# Side-chain swaps in a minibinder against a lichenan-specific enzyme IIA

The target is the lichenan-specific phosphotransferase enzyme IIA component from Clostridium.

Target sequence: MEEIIMNLIMYSGEARSYAMEAMQAAKDGKIDEARELLGKATAQLTEAHHSQTKLIQGEAAGNKTEVSLLLVHAQDHLMTTMTLKDIAAEIIDIREQLLNK

Starting binder: SIRFYEVMRIFKKKGKEGLKSDSLEEKEEIVEELKKLLEEFKKDPDATEEPKEYVQEQFDIIAYFILKQ

Predicted structure:
């Protein structure tokens, strides 16, 4: 359980940092770097999501997980970071269009 | 200066090592290493306030889990 919470937090944290740096790179006109960083954010979020999926599958199999405030907080990190990554993709597209004209 | 993603990558790598360790001394050394990295990042004038606050919170949680056991 502690390992799952830590994975949610750590993978989401690294993903968030990549998404933030991707938007900065796009602001600086470095679109290829921005997309590479966004890809790293997506990869980290995929790993975090696998941890969440394992919890859901375990509960469906009868292995219920106790819900703690720290688990809820870790889930909030995951979900808010997924949204941030999706917004970062749109920001990169906008910055690219501005450079093209 | 150190980038936000470089800090978080190190936090993840060292966090995993600390969680798996059976040695309290090693766990304490890892937490101290992460704390030094946190303080270096917070002093960086190029880093904005939100990433500094985020990294602080991440450190607090990671250190708690490493030292809990």
């Amino acid at each position: 359980m502690e390992e799952i919470i830590m994975n949610l937090i750590m993978y989401s944290g690294e993903a968030r940092s990549y998404a933030m740096e991707a938007m900065q790179a796009a602001k600086d006109g470095k679109i290829d770097e921005a997309r590479e960083l966004l890809g790293k954010a997506t990869a980290q979020l995929t790993e975090a999501h696998h941890s969440q999926t394992k919890l859901i599958q375990g509960e469906a199999a009868g292995n219920k997980t106790e819900v703690s405030l720290l688990l809820v907080h870790a889930q909030d990190h995951l979900m808010t970071t997924m949204t941030l990554k999706d917004i970062a993709a749109e920001i990169i597209d906008i910055r690219e269009q501005l450079l093209n004209k | 200066s150190i980038r936000f993603y470089e800090v978080m990558r190190i936090f993840k790598k060292k966090g995993k090592e600390g969680l798996k360790s059976d040695s309290l001394e090693e766990k304490e050394e890892i937490v101290e290493e992460l704390k030094k990295l946190l303080e270096e990042f917070k002093k960086d004038p190029d880093a904005t306030e939100e990433p500094k606050e985020y990294v602080q919170e991440q450190f607090d949680i990671i250190a708690y889990f490493i030292l809990k056991q």

All structures and swap effects are inferred from computational predictions, not measured.

## I62A

According to the prediction, I62A makes the binder no better or worse at holding the target. Ile62, in binder helix 3, rests against target Met6 and Met10, which the shorter alanine hardly reaches. That hydrophobic contact appears dispensable here, and the starting design remains the incumbent.

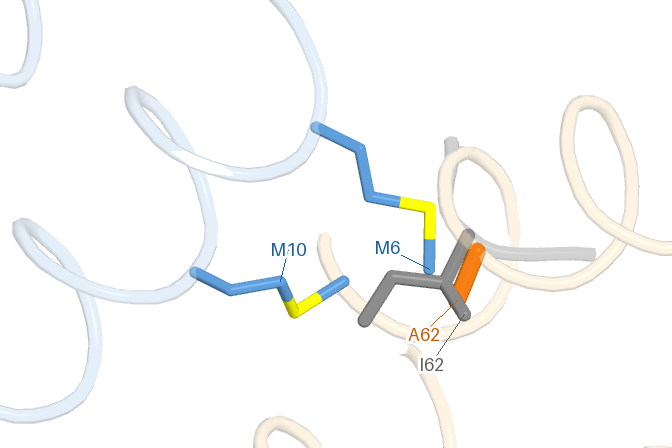
I62A beside target Met6 and Met10, with the old side chain gray, the new one orange and target residues blue. In every panel, a dashed line is a polar contact in that particular model; the discussion ignores those that don't recur across predictions.

## R3K

With R3K in the binder, predicted affinity holds. Arg3, in the binder's N-terminal loop, forms a salt bridge with target Glu21, whereas lysine keeps the charge but only grazes that residue. The bridge seems to add little, and the incumbent stays.

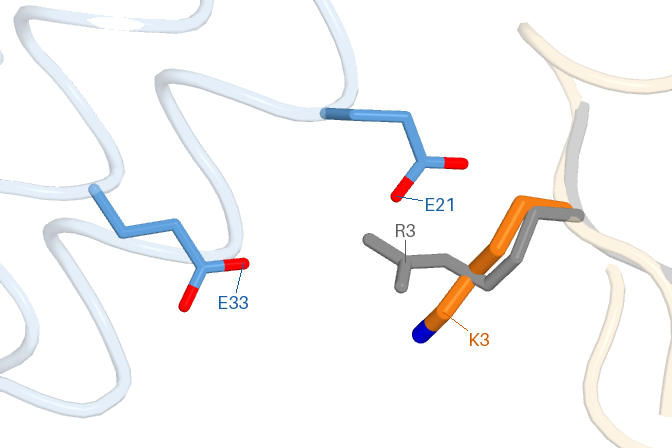
R3K with target Glu21 and Glu33.

## Q58E

There is reason to expect that Q58E makes binding much weaker. Gln58, in binder helix 3, hydrogen-bonds to the backbone of target Ile9, and with glutamate no reliable complex emerges. Glutamate cannot donate a hydrogen bond as the amide does, and it may bring an unpaired charge into the interface. The swap is dropped.

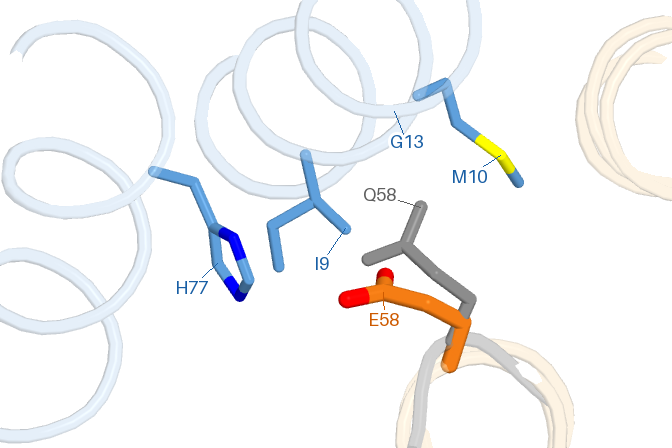
Q58E with target Ile9, Met10, Gly13 and His77.

## F4A

Carrying F4A, the binder is predicted to bind as before. Phe4, in binder helix 1, lies against target Ser17 and Met20 and makes a backbone hydrogen bond to Glu21. Alanine merely brushes Ser17, and binder Lys12 loses its packing against target Glu14. The ring appears nonessential, but the incumbent is unchanged.

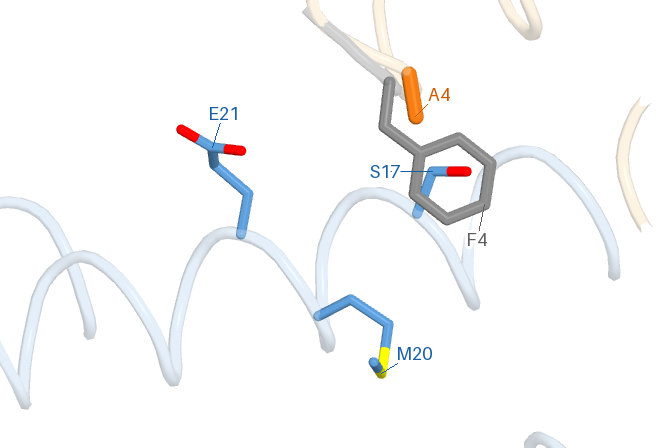
F4A with target Ser17, Met20 and Glu21.

## Y5S

With Y5S, predicted binding improves greatly. Tyr5, in binder helix 1, contacts target Ser17, Tyr18, Glu21 and Leu37. Serine keeps the Tyr18 contact and hydrogen-bonds to Glu21, including through the backbone. A small polar residue may suit this carboxylate better than a bulky ring. The gain comes even though binder Gln58 loses its bond to target Ile9, and this design becomes the incumbent.

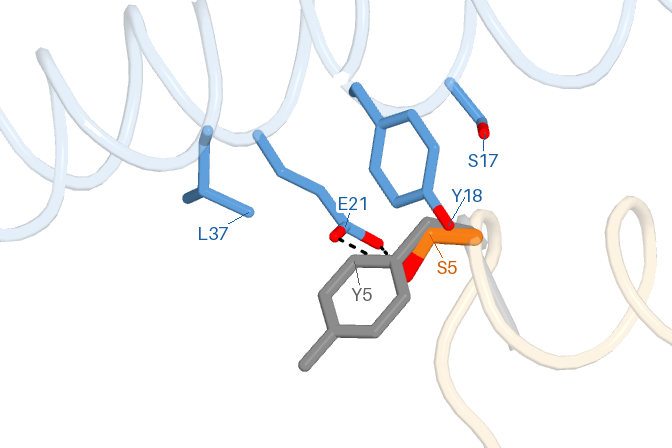
Y5S with target Ser17, Tyr18, Glu21 and Leu37.

## F65L

If F65L is made, predicted binding is comparable. In binder helix 3, leucine covers the same target residues as phenylalanine: Glu2, Ile5, Met6 and Leu70. Binder Gln58 also regains its bond to target Ile9. This largely hydrophobic patch apparently needs no aromatic ring, but the swap is not adopted here.

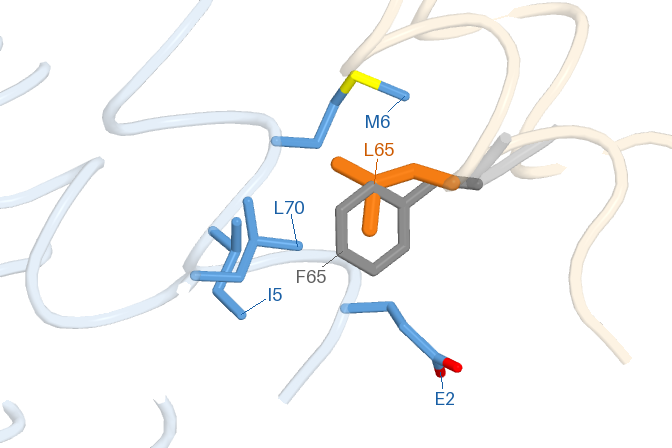
F65L with target Glu2, Ile5, Met6 and Leu70.

## P51D

According to the prediction, P51D leaves the binder's hold on the target about the same. Neither proline nor aspartate at this helix 3 position does more than skim target Met20. Binder Glu57 and Gln58 gain hydrogen bonds to target His77 and Ile9, respectively, without evident benefit. The incumbent stands.

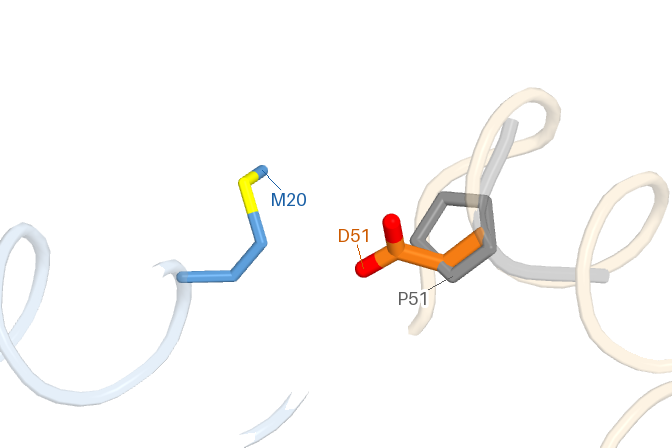
P51D with target Met20.

## K12F+Q58V

When K12F+Q58V is introduced, predicted affinity falls sharply. Lys12, in binder helix 1, lies along target Met10, Tyr11 and Glu14, forming a salt bridge with Glu14 and a hydrogen bond with Gln44. Binder Gln58 has only marginal contacts in this incumbent. Both replacements remove polar groups, but the new complex is too uncertain to interpret, and neither swap can be blamed alone. Both are discarded.

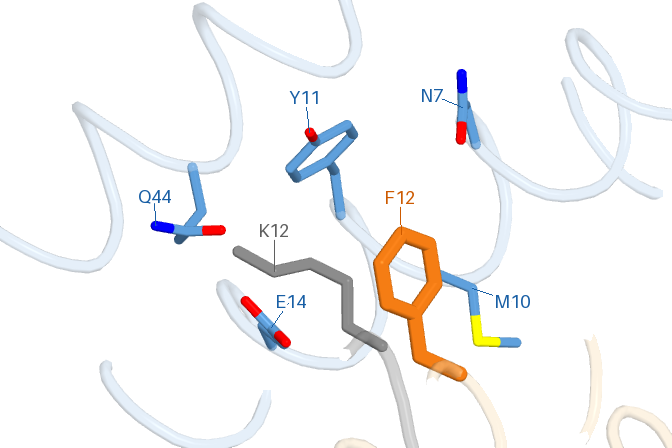
K12F with target Asn7, Met10, Tyr11, Glu14 and Gln44.

## Y54F

There is reason to expect that Y54F makes binding stronger. The ring, in binder helix 3, stays against target Gly13, Arg16 and His77 but loses its hydroxyl and the hydrogen bond to His77. Binder Glu57 now bonds to His77, and binder Gln58 bonds again to target Ile9. P51D produces those bonds without a gain, so they may not explain the result; the site may simply prefer a less polar ring. This design is the new incumbent.

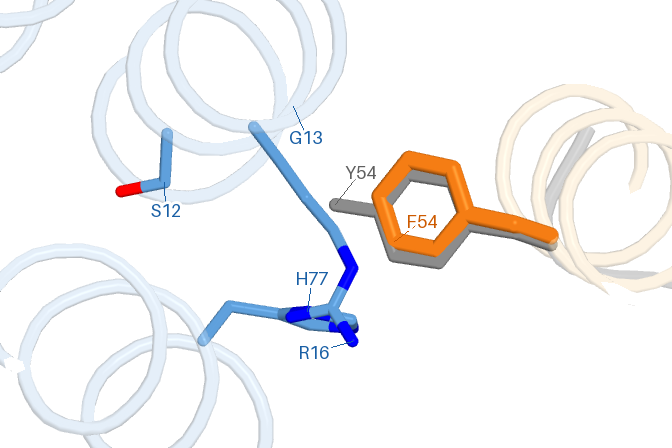
Y54F with target Ser12, Gly13, Arg16 and His77.

## Q58L

Carrying Q58L, the binder is predicted to bind far less readily. Leucine sits against target Ile9 but cannot hydrogen-bond to its backbone. Binder Leu19 and Tyr64 also lose their packing against target Glu3 and Leu70, respectively. Together with Q58E, this suggests that the site favors a neutral polar amide, although the Y5S design fares well without that particular bond. Gln58 is retained.

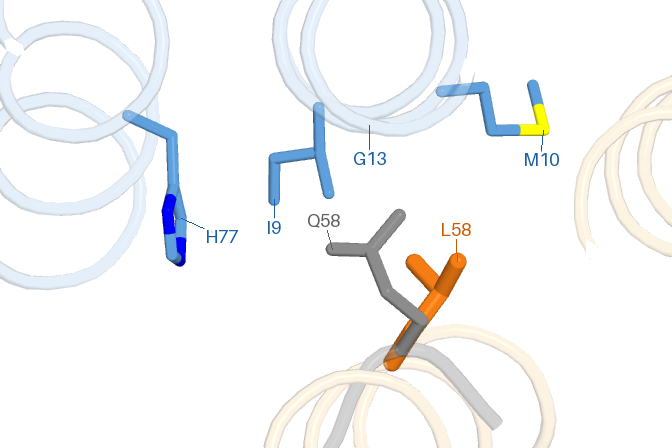
Q58L with target Ile9, Met10, Gly13 and His77.

## I62A+F65L

With I62A+F65L, modelled binding improves. Binder Ala62 keeps target Met6 but gives up Met10, while Leu65 keeps Glu2, Met6 and Leu70 but gives up Ile5. Binder Leu19 gains packing against target Glu2, and binder Ile61 against target Leu70, so the smaller side chains may let the helices settle better. Each swap is neutral alone in an earlier background, and neither can take sole credit. Both enter the incumbent.

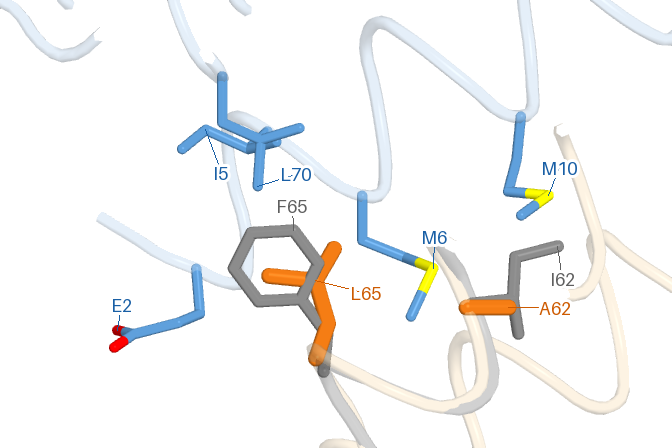
I62A+F65L with target Glu2, Ile5, Met6, Met10 and Leu70.

## K12L+E57F

If K12L+E57F is made, predicted binding is much poorer. Binder Leu12 still touches target Met10 and Tyr11 but loses lysine's bonds to Glu14 and Gln44. In binder helix 3, Phe57 leans on target His73 where glutamate hydrogen-bonds to His73 and His77. Nonpolar contact probably cannot replace these polar pairings, though each swap's share is unknown. Neither is kept.

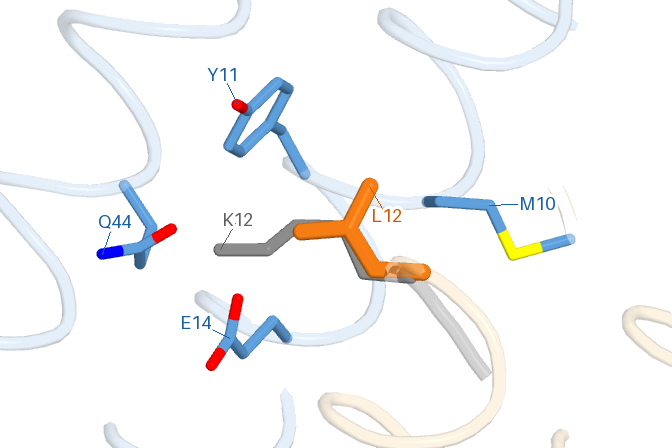
K12L with target Met10, Tyr11, Glu14 and Gln44.

## G15A

According to the prediction, G15A neither tightens nor loosens the binder's hold. Gly15, in binder helix 1, scarcely meets target Met6, whereas alanine's methyl group reaches Met6 and Met10. Binder Lys16 also gains a hydrogen bond to target Asn7. The added contacts bring no clear advantage, so the incumbent remains.

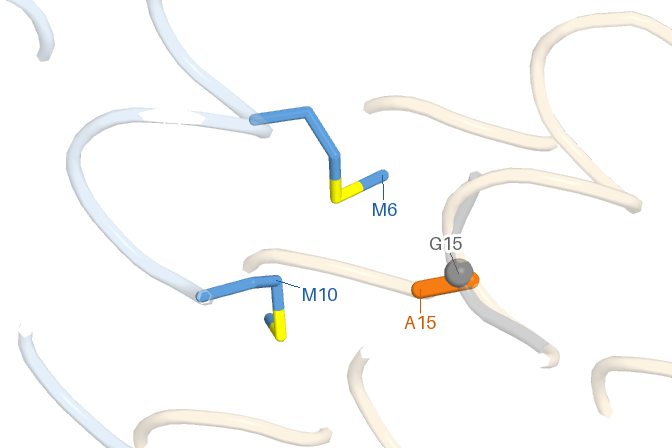
G15A with target Met6 and Met10.

## A62Q

When A62Q is introduced, predicted affinity falls. Binder Gln62 contacts target Met6, as alanine does, and the packing gained elsewhere does not explain the decline. Since isoleucine and alanine are both tolerated, a polar amide beside the methionine is a plausible cause. Ala62 stays.

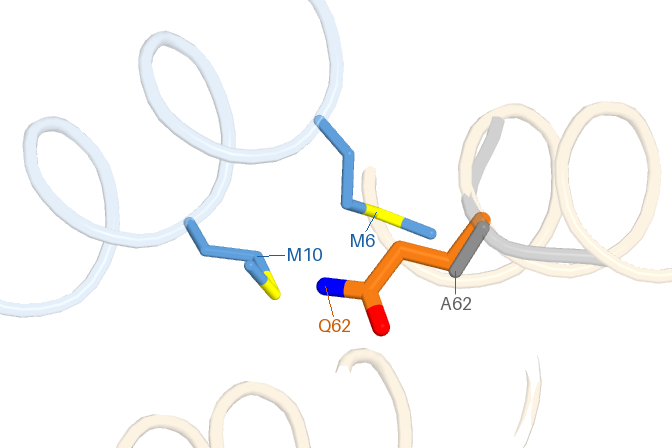
A62Q with target Met6 and Met10.

## M8H+K68E

There is reason to expect that M8H+K68E makes binding much weaker. His8, in binder helix 1, meets target Gly13, Glu14 and Ser17 just as methionine does, though it is more polar and rigid. In the binder's C-terminal loop, Glu68 loses lysine's salt bridge to target Glu2 and finds no stable partner. Charge repulsion could contribute, but His8 cannot be ruled out. The pair is dropped.

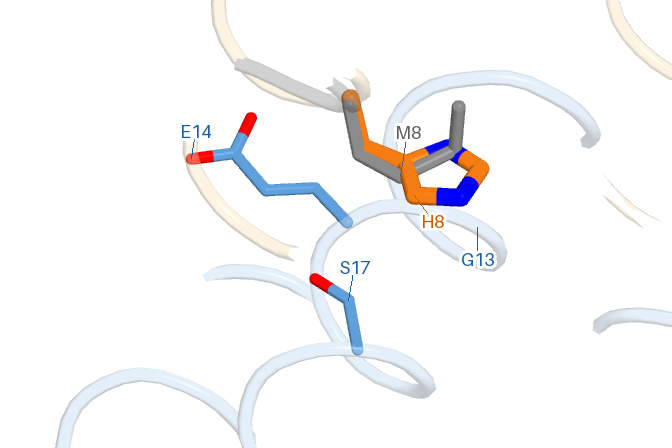
M8H with target Gly13, Glu14 and Ser17.

## K16R

Carrying K16R, the binder is expected to bind as before. Lys16, in binder helix 1, hydrogen-bonds to target Tyr11. Arginine keeps that bond, lies against the tyrosine and also bonds to target Asn7. Either basic residue appears adequate, and the incumbent is unchanged.

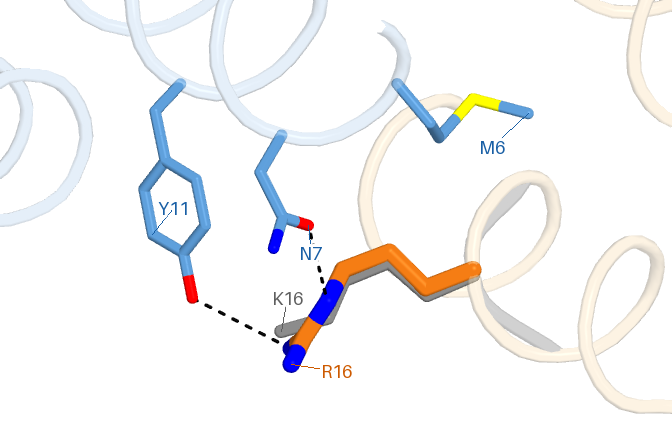
K16R with target Met6, Asn7 and Tyr11.

## The best design and what the target favors

The best design carries Y5S+Y54F+I62A+F65L. It is predicted to bind far better than the starting design, with a confidently modelled interface.

Final binder: SIRFSEVMRIFKKKGKEGLKSDSLEEKEEIVEELKKLLEEFKKDPDATEEPKEFVQEQFDIAAYLILKQ

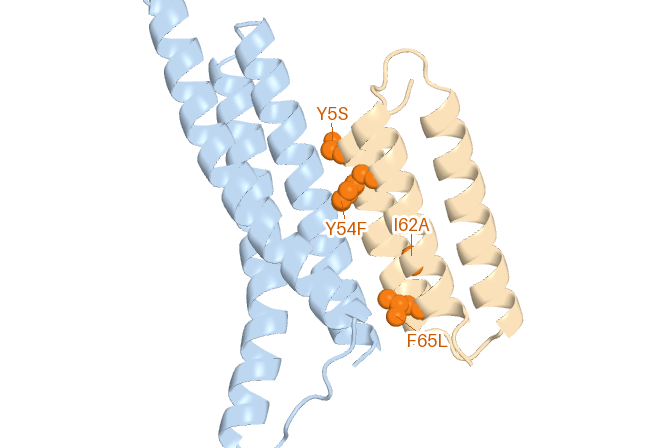
The final complex, with the target pale blue, the binder pale orange and side chains that differ from the start as orange spheres.

The predictions favor a binder that meets this helical surface through helices 1 and 3. They prefer a small hydrogen-bonding serine at binder position 5, beside target Glu21, and phenylalanine at 54, over target Gly13, Arg16 and His77. Near target Met6 and Leu70, they favor the compact nonpolar pair Ala62 and Leu65. Position 58 is best left as glutamine, facing the backbone of target Ile9.

Binder Lys12, Glu57 and Lys68 pair with target Glu14, the histidines at 73 and 77, and Glu2, respectively. These and binder Met8 are worth keeping, although the evidence comes only from paired swaps. Binder positions 3, 4, 15, 16 and 51 tolerate the substitutions tried.

The predictions disfavor glutamate or leucine at 58, glutamine at 62, and combinations that trade the interface's polar pairings for hydrophobic bulk. Added contacts alone are a poor guide: every retained swap makes a side chain smaller.